# Reading the interface of a helical minibinder

The surface this binder covers is built mostly from loops, with exposed hydrophobic side chains scattered among charged ones. It belongs to the target, an ABC transporter substrate-binding protein from Oceanospirillales. All structures and binding effects described here are predicted by computation, not measured in a laboratory.

Target sequence: MAALASRYAGAEPVPVFYQVWDEPLMSVNDAHLIGQVVSICGGVNVFGDLARLVPRIDDESVLAADPEAIIAGGMGEENRHWLTHWEQYSSLTAVARGNLFFVPPSLIQRPTPRLLEGSRILCEKLEVARGRR

Starting binder sequence: SDSIFEGTTDPKVVIVRLMGVMQDFFDQIEEAPDDKLLAKLDKNRNANKKKIRKLFKENNPAAEEEMLFLMKVRYKKARKVLLEAIARKAAQ

Predicted starting complex, target first:
């Protein structure tokens, strides 16, 4: 983890919305393990300051925040379809630039040896977002 | 250990581990949905709910509330998906 933090320490910030659940719509704050990974990759969690670790949010809050990237990680492989929900909002920056990403939740939701792999994937997705600017 | 409480009473750690356990159940439902997994899911839910209440109800009720809500939402969905998968498999 320290090596990733060093690698991305100088990276330009990317505003990120990380979706962990669809109904109710839920994200993570900066104290959550996933929020820490977003930070390591040079992301800025648009819901990072919320009090709950896994806050409930609504579509209007995501629209107001206008994240540059939307990342989904949830139930197995089926949570990829959570990203299609956001396609209806064509003016969202993440949607307009095609920055709707999936990160396998089994790699990133637990503090296991595989967390490094999940973190590298998330960091690579943010590099894609930076390249589409 | 299989316990989300192993070596900790920090609610931030427990919540992260709980989300991970729920993800593992969703993955297992995809791989091998059966009545044995349903019993395992229900047993896991009941055991974790009981211990969360024991550890957090008095000294950190906000954390207890967050944990129980995550359990309610995720176990309800996992159980529904599992029952549907079992039914589809039985109809083959």
């Amino acid at each position: 983890m320290a090596a990733l933090a060093s690698r991305y320490a100088g990276a330009e910030p990317v505003p990120v919305f990380y979706q962990v659940w669809d109904e109710p719509l839920m994200s993570v704050n900066d104290a959550h393990l996933i929020g820490q990974v977003v930070s390591i990759c040079g992301g800025v969690n648009v819901f990072g300051d919320l009090a709950r670790l896994v806050p409930r949010i609504d579509d209007e809050s995501v629209l107001a925040a206008d994240p540059e990237a939307i990342i989904a990680g949830g139930m197995g492989e089926e949570n990829r379809h959570w990203l299609t929900h956001w396609e209806q909002y064509s003016s969202l920056t993440a949607v307009a630039r095609g920055n709707l990403f999936f990160v396998p939740p089994s790699l990133i939701q637990r503090p296991t040896p595989r967390l490094l792999e999940g973190s590298r994937i998330l960091c690579e997705k943010l590099e894609v977002a930076r390249g589409r600017r | 250990s299989d316990s989300i409480f192993e070596g900790t009473t920090d609610p931030k750690v427990v919540i992260v581990r709980l989300m991970g356990v729920m993800q593992d159940f969703f993955d297992q439902i995809e791989e091998a949905p059966d009545d044995k997994l349903l019993a395992k899911l229900d047993k896991n839910r009941n055991a974790n709910k009981k211990k969360i209440r024991k550890l957090f109800k008095e000294n950190n009720p906000a954390a207890e509330e967050e944990m129980l809500f995550l359990m309610k939402v995720r176990y309800k969905k996992a159980r529904k998906v599992l029952l549907e998968a079992i039914a589809r498999k039985a109809a083959q």

The 92-residue binder meets the target with its first and third helices. Each candidate makes several replacements in the binder and is compared with the best design so far.

## The arginines and the central hydrophobic patch

What happens when aspartate 24 changes to leucine and glutamate 66 to aspartate?

Prediction: Affinity is expected to fall sharply. No reliable binding mode emerges. Leucine cannot keep binder Asp24's salt bridge to target Arg110. Binder Glu66 lies against target Arg52 and hydrogen bonds to the backbone of Leu53 and Val54, which the shorter aspartate may struggle to reach.

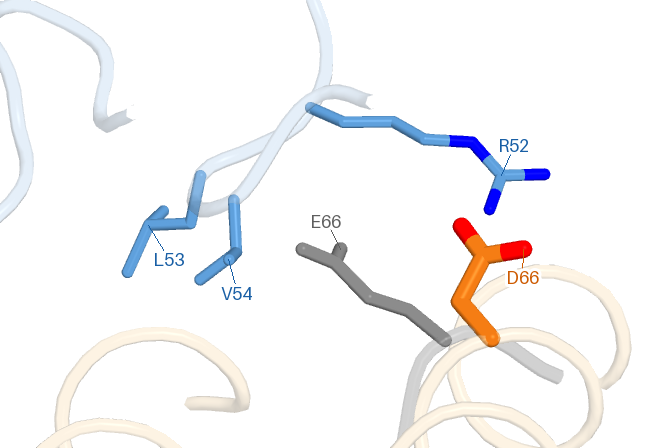
Glutamate 66 to aspartate, overlaid on the earlier pose near target Arg52, Leu53 and Val54, with the old side chain gray, the new orange and target residues blue. Throughout, dashed lines are the polar contacts of just the one model drawn; a bond that most other predictions lack is treated as absent in the text.

How does the binder fare with phenylalanine 26 to asparagine, phenylalanine 69 to tyrosine and arginine 74 to glycine?

Prediction: This candidate is far inferior by the score. Its placement is uncertain. Binder Phe26 and Arg74 both cover target Trp21, so smaller residues probably leave that ring exposed. Tyrosine adds a hydroxyl where binder Phe69 meets target Pro24, Met26 and Arg56.

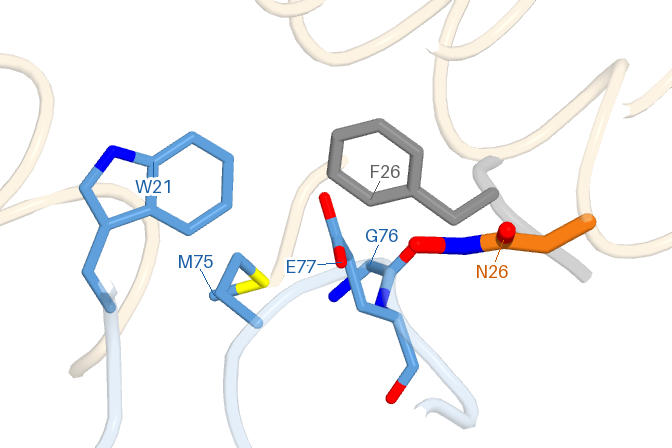
Phenylalanine 26 to asparagine, with target Trp21, Met75, Gly76 and Glu77.

What follows from glycine 20 to lysine, glutamate 30 to tyrosine and leucine 70 to methionine?

Prediction: The predicted effect is strongly negative. The model cannot settle on a complex. Tyrosine removes a like charge near target Glu78, but lysine may introduce one near target Arg110, which binder Gly20 only grazes. Methionine also reshapes binder Leu70's contact with target Met26 and Val54.

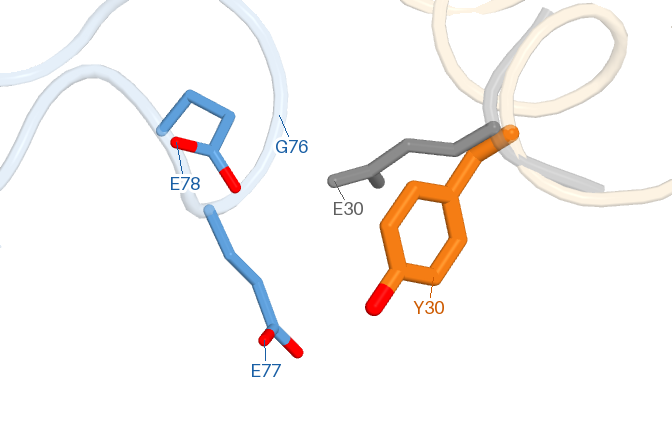
Glutamate 30 to tyrosine, overlaid on the earlier pose near target Gly76, Glu77 and Glu78.

What about valine 16 to tyrosine, glutamate 30 to aspartate, phenylalanine 69 to arginine and lysine 77 to isoleucine?

Prediction: Predicted affinity is much lower. No dependable pose is found. Tyrosine may be too bulky where binder Val16 meets target His32 and Leu33, and the new arginine could repel target Arg56. Aspartate keeps the negative charge, while isoleucine shortens the side chain resting on target Trp21.

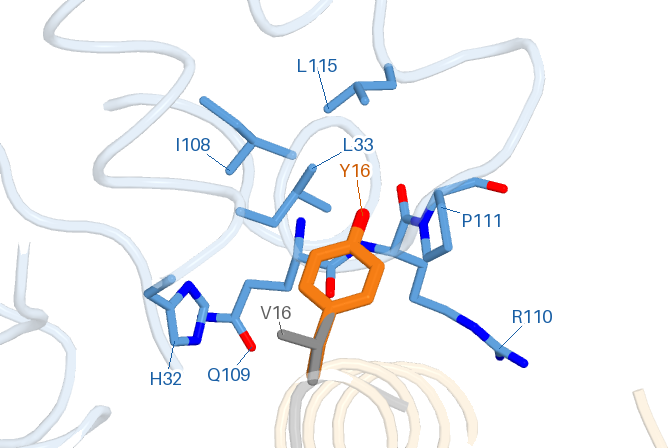
Valine 16 to tyrosine, overlaid on the earlier pose near target His32, Leu33 and Pro111.

What do aspartate 24 to asparagine, leucine 70 to tyrosine and lysine 77 to glutamate do together?

Prediction: They are expected to reduce affinity greatly. The docking is unresolved. Asparagine gives up the charge paired with target Arg110, tyrosine may crowd target Met26 and Val54, and glutamate offers target Trp21 less hydrocarbon than lysine does.

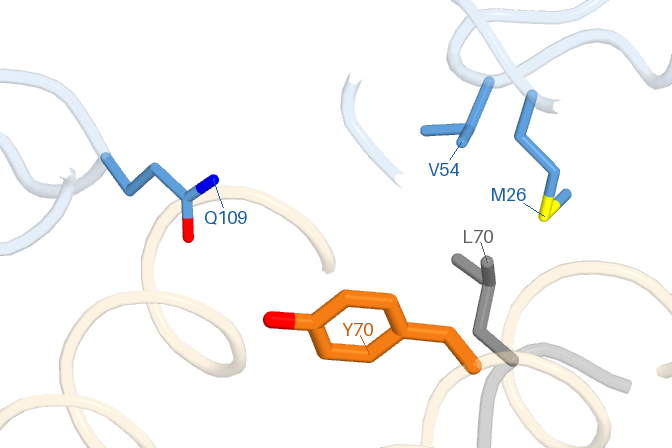
Leucine 70 to tyrosine, with target Met26, Val54 and Gln109.

## Around target Trp21, Met75 and Leu53

What comes of glutamate 30 to lysine, isoleucine 52 to alanine and arginine 74 to isoleucine?

Prediction: Predicted affinity is much higher, and all three replacements carry forward. Binder Lys30 makes no lasting contact but removes the like charge beside target Glu78. Binder Ile74 gives up arginine's hydrogen bond to the backbone of target Val20 and lies against Trp21 and Met75. Binder position 52 stays off the interface.

Elsewhere, binder Met19 reaches target Met75, binder Phe26 reaches target Gly76, and the backbone of binder Gly20 hydrogen bonds to target Arg110. Less repulsion and more hydrophobic packing are plausible causes, though their shares cannot be separated.

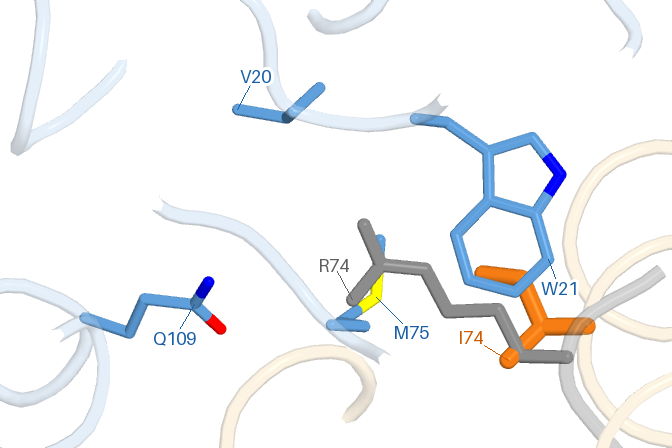
Arginine 74 to isoleucine, with target Val20, Trp21, Met75 and Gln109.

How does this design respond to isoleucine 15 to valine and glutamate 65 to lysine?

Prediction: The pair is far inferior by the score. No convincing complex forms in the model. Valine trims the side chain touching target Leu53. Lysine turns binder Glu65's salt bridge with target Arg52 into a likely repulsion.

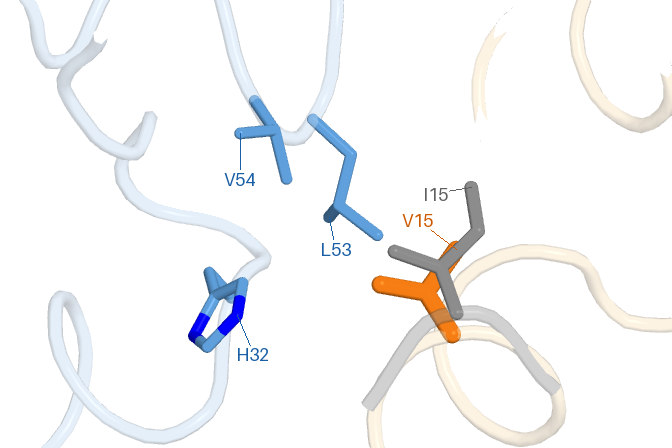
Isoleucine 15 to valine, with target His32, Leu53 and Val54.

What is the effect of lysine 12 to aspartate, methionine 19 to leucine, glycine 20 to phenylalanine and valine 73 to glutamine?

Prediction: The predicted effect is negative. The binder shifts, with its Asp12 still on target Leu53. Binder Leu19 trades target His32 and Met75 for Trp21 and Met26, and binder Phe20 leans on target Gln109 and Arg110. Polar Gln73 keeps target Pro24 but loses Trp21 and Met26. Binder Ile15 and Val16 also lose contacts, suggesting that the new packing does not repay the old.

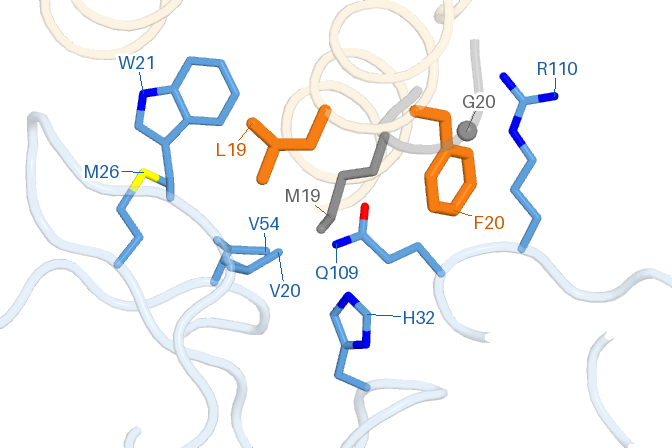
Methionine 19 to leucine and glycine 20 to phenylalanine, with target Val20, Trp21, His32, Gln109 and Arg110.

Where do phenylalanine 26 to methionine and leucine 70 to proline lead?

Prediction: A steep drop in affinity is expected. The binder's position is left in doubt. Methionine lacks the flat ring that binder Phe26 sets against target Trp21, Met75 and Gly76. Proline probably distorts the third helix where it meets target Met26 and Val54.

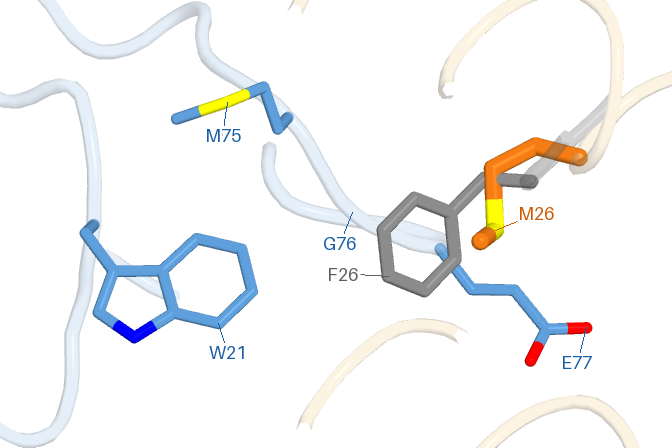
Phenylalanine 26 to methionine, overlaid on the earlier pose near target Trp21, Met75 and Gly76.

What results from isoleucine 15 to valine, aspartate 27 to lysine, aspartate 42 to glutamate and phenylalanine 56 to tyrosine?

Prediction: This set is expected to enhance affinity, and all four replacements are kept. Binder Val15 still touches target Leu53, while the other three positions make no persistent target contact. Binder Lys12 gains target Ala31, but packing on target Trp21, Arg56 and Met75 thins. The contacts do not explain the gain. Valine's acceptance here does cast suspicion on Lys65 in the earlier pair.

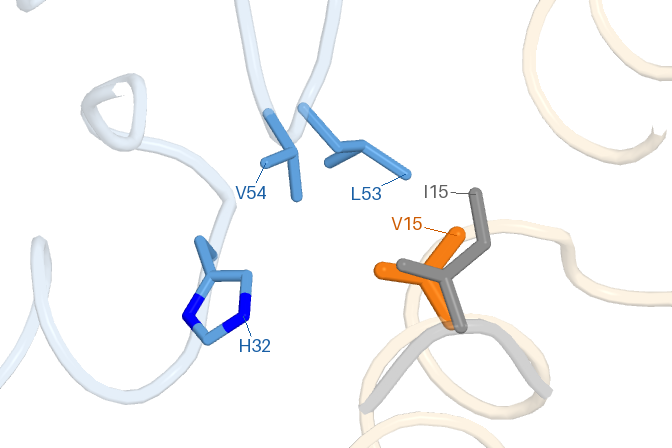
Isoleucine 15 to valine, with target His32, Leu53 and Val54.

## Where the two helices meet the target loops

What happens with glutamate 66 to arginine, leucine 70 to methionine and isoleucine 74 to leucine?

Prediction: Predicted affinity falls far below that of the best design so far. No trustworthy arrangement appears. Arginine brings positive charge beside target Arg52 and cannot accept backbone hydrogen bonds as binder Glu66 does. The other replacements stay hydrophobic but change shape against target Met26, Val54 and Met75.

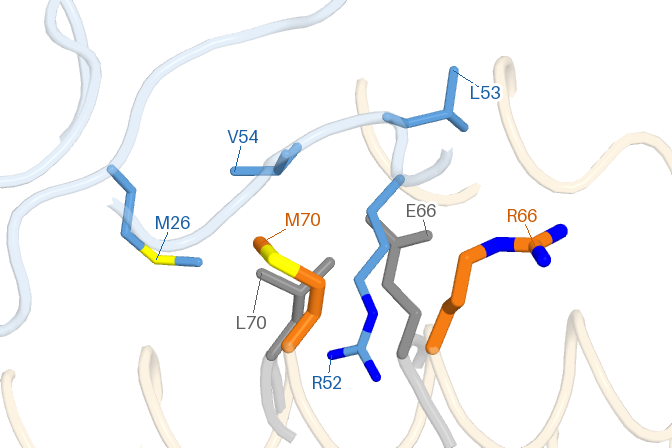
Glutamate 66 to arginine and leucine 70 to methionine, with target Met26, Arg52, Leu53 and Val54.

How do lysine 12 to aspartate, glycine 20 to alanine and isoleucine 74 to phenylalanine combine?

Prediction: Their predicted effect is strongly negative. Binder Phe74 extends its position's reach from target Met75 to Trp21 and Met26, and binder Ala20 keeps the backbone bond to target Arg110. However, binder Asp12 loses target Ala31, binder Val15 slides from target Leu53 to Val54, and binder Val16 leaves target His32 and Leu33. Loosening this end of the first helix may outweigh the gains.

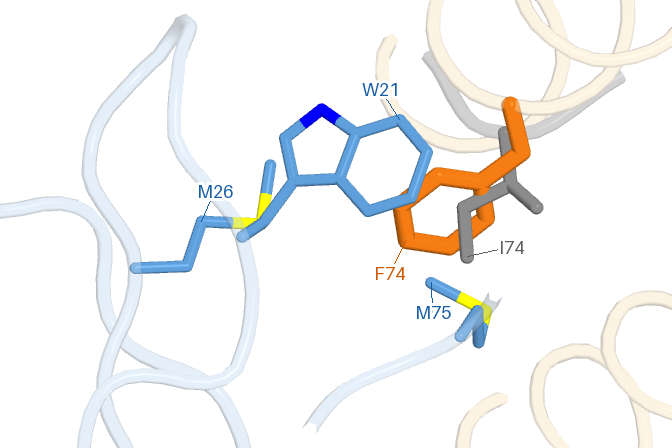
Isoleucine 74 to phenylalanine, with target Trp21, Met26 and Met75.

What about lysine 12 to phenylalanine, glycine 20 to alanine, glutamine 23 to arginine and leucine 70 to tyrosine?

Prediction: By the score, this candidate is greatly inferior. Its pose cannot be established. Binder Gln23 hydrogen bonds to target Gln109, and arginine there could be repelled by nearby Arg110. The other replacements add bulk near target Leu53, Arg110 and Met26, possibly too much.

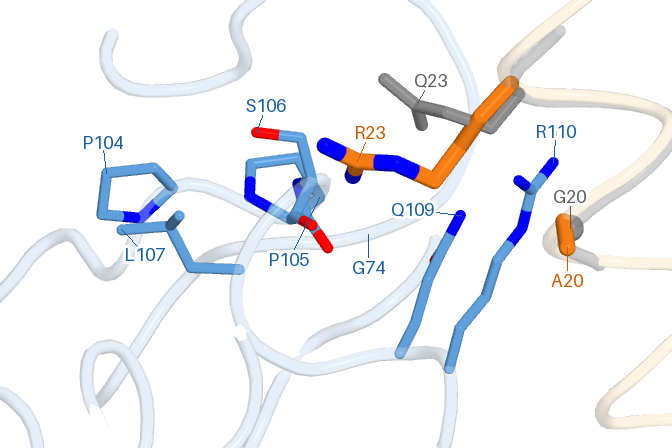
Glutamine 23 to arginine and glycine 20 to alanine, overlaid on the earlier pose near target Pro105, Gln109 and Arg110.

What changes with lysine 12 to arginine, glutamate 65 to glutamine and phenylalanine 69 to tyrosine?

Prediction: Predicted affinity is essentially unchanged, and the replacements are not adopted. Binder Arg12 preserves the contacts with target Ala31 and Leu53. Binder Gln65 loses the salt bridge to target Arg52, and binder Tyr69 keeps target Met26 but not Pro24. That bridge therefore looks dispensable, at least in this combination.

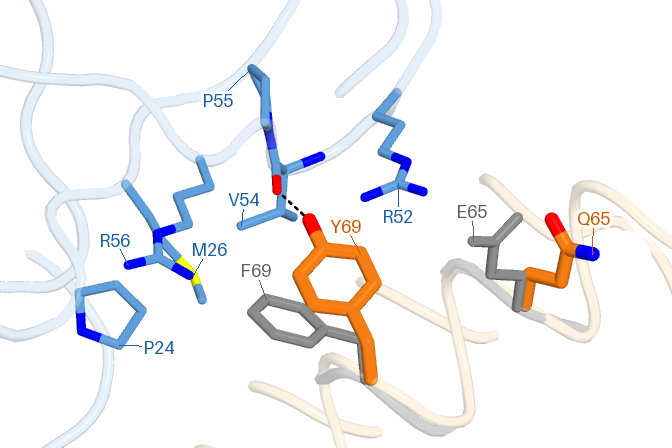
Phenylalanine 69 to tyrosine and glutamate 65 to glutamine, with target Pro24, Met26, Arg52 and Arg56.

How does the first helix take methionine 19 to glutamate and valine 21 to proline?

Prediction: The pair is expected to reduce affinity sharply. Binder Met19 spans target Val20, His32, Met75 and Gln109, whereas glutamate retains only Met75. Binder Pro21, like valine, just brushes target Arg110. Binder Val16 loses target His32, and binder Phe26 loses target Trp21. Burying a charge and putting proline inside a helix could both be costly.

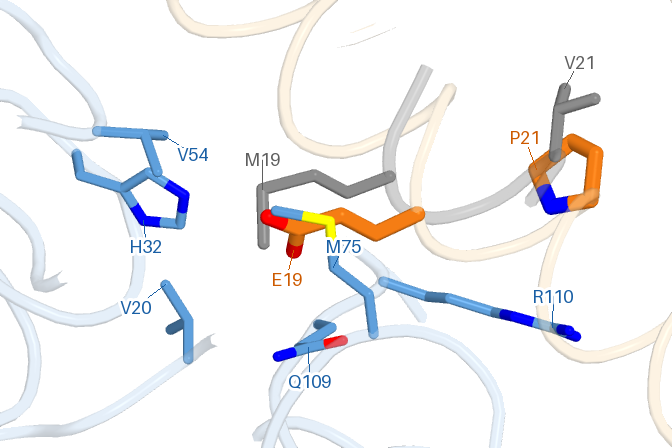
Methionine 19 to glutamate and valine 21 to proline, with target Val20, His32, Met75 and Arg110.

What follows from aspartate 24 to tyrosine and isoleucine 74 to phenylalanine?

Prediction: The candidate is superior by the score, and both replacements carry forward. Binder Phe74 again spans target Trp21, Met26 and Met75, and binder Met22 and Phe26 join it on Met75. Binder Tyr24 finds no stable partner, so the salt bridge to target Arg110 disappears. Binder Lys12 also loses target Leu53, and binder Gln23 its bond to target Gln109. Fuller hydrophobic packing plausibly compensates. The earlier Phe74 candidate may have suffered from its other replacements.

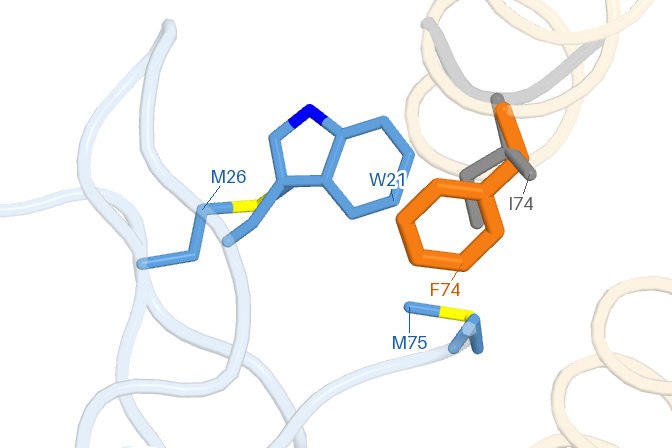
Isoleucine 74 to phenylalanine, with target Trp21, Met26 and Met75.

## The binder's outlying positions and third helix

What do alanine 52 to isoleucine and isoleucine 86 to lysine bring?

Prediction: Predicted affinity is far lower. The model gives no credible complex. Neither position holds a regular contact with the target, so the contacts offer no explanation. Disturbed packing between the binder's own helices is one possibility.

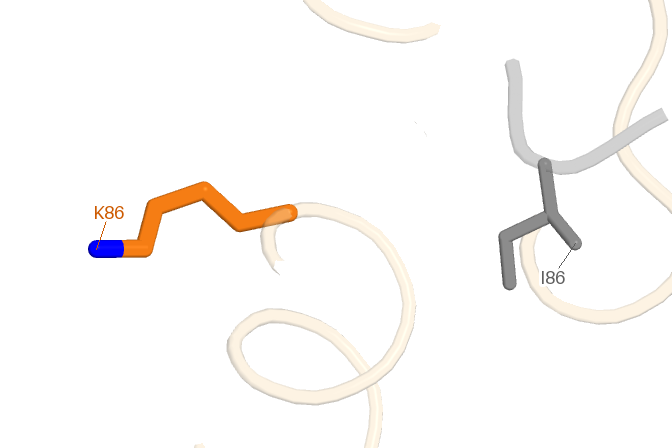
Isoleucine 86 to lysine, overlaid on the earlier pose, with no target residue close enough to draw.

What is the result of glutamate 65 to lysine and leucine 70 to alanine?

Prediction: The predicted effect is heavily negative. The binding mode is indeterminate. Lysine again puts positive charge where glutamate pairs with target Arg52, and alanine probably leaves a gap over target Met26 and Val54.

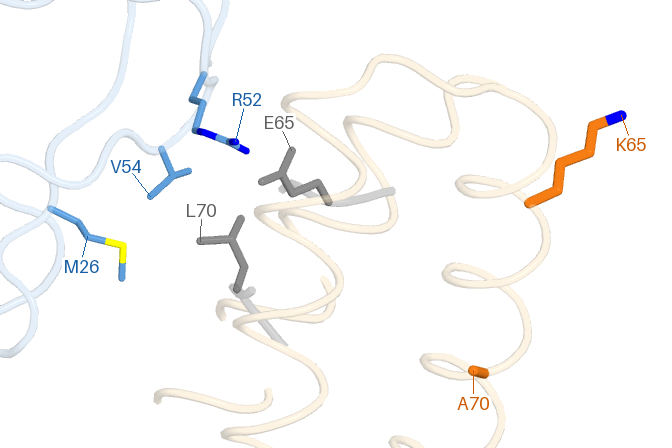
Leucine 70 to alanine and glutamate 65 to lysine, overlaid on the earlier pose near target Met26, Arg52 and Val54.

## The complete interface

The best design overall carries Val15, Tyr24, Lys27, Lys30, Glu42, Ala52, Tyr56 and Phe74. It is far superior to the start by the score, and its interface is predicted with confidence.

Final binder sequence: SDSIFEGTTDPKVVVVRLMGVMQYFFKQIKEAPDDKLLAKLEKNRNANKKKARKLYKENNPAAEEEMLFLMKVFYKKARKVLLEAIARKAAQ

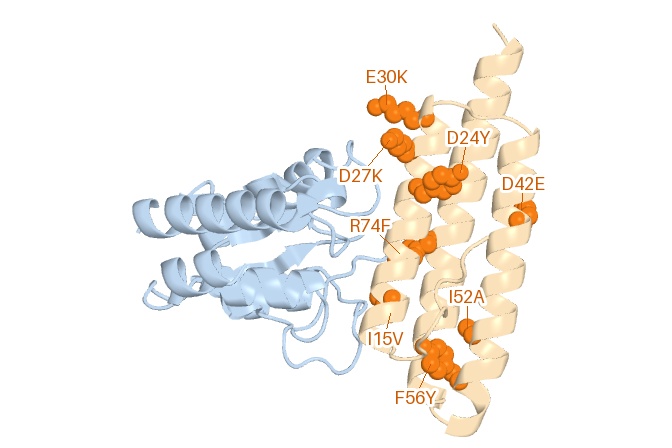
The final complex, with the target pale blue, the binder pale orange and side chains that differ from the start as orange spheres.

The predictions favor hydrophobic cover for target Trp21, Met26 and Met75, supplied by binder Met19, Met22, Phe26, Val73 and Phe74. Binder Leu70 extends this over target Val54. Every candidate replacing it scores far lower, though always alongside other changes. Compact valines at binder positions 15 and 16 suit target Leu53 and Leu33, with a long basic side chain at position 12 beside target Ala31.

Around this patch, the predictions favor binder Glu66 for the backbone of target Leu53 and Val54, glutamate or neutral glutamine at position 65 near target Arg52, and lysine at position 30, which forms a salt bridge with target Glu78 in the final model. A salt bridge to target Arg110 appears optional. The features to avoid, as inferred from combined replacements, are positive charge facing target Arg52, polar residues in the hydrophobic patch, side chains larger than glycine at binder position 20, and proline within the contacting helices.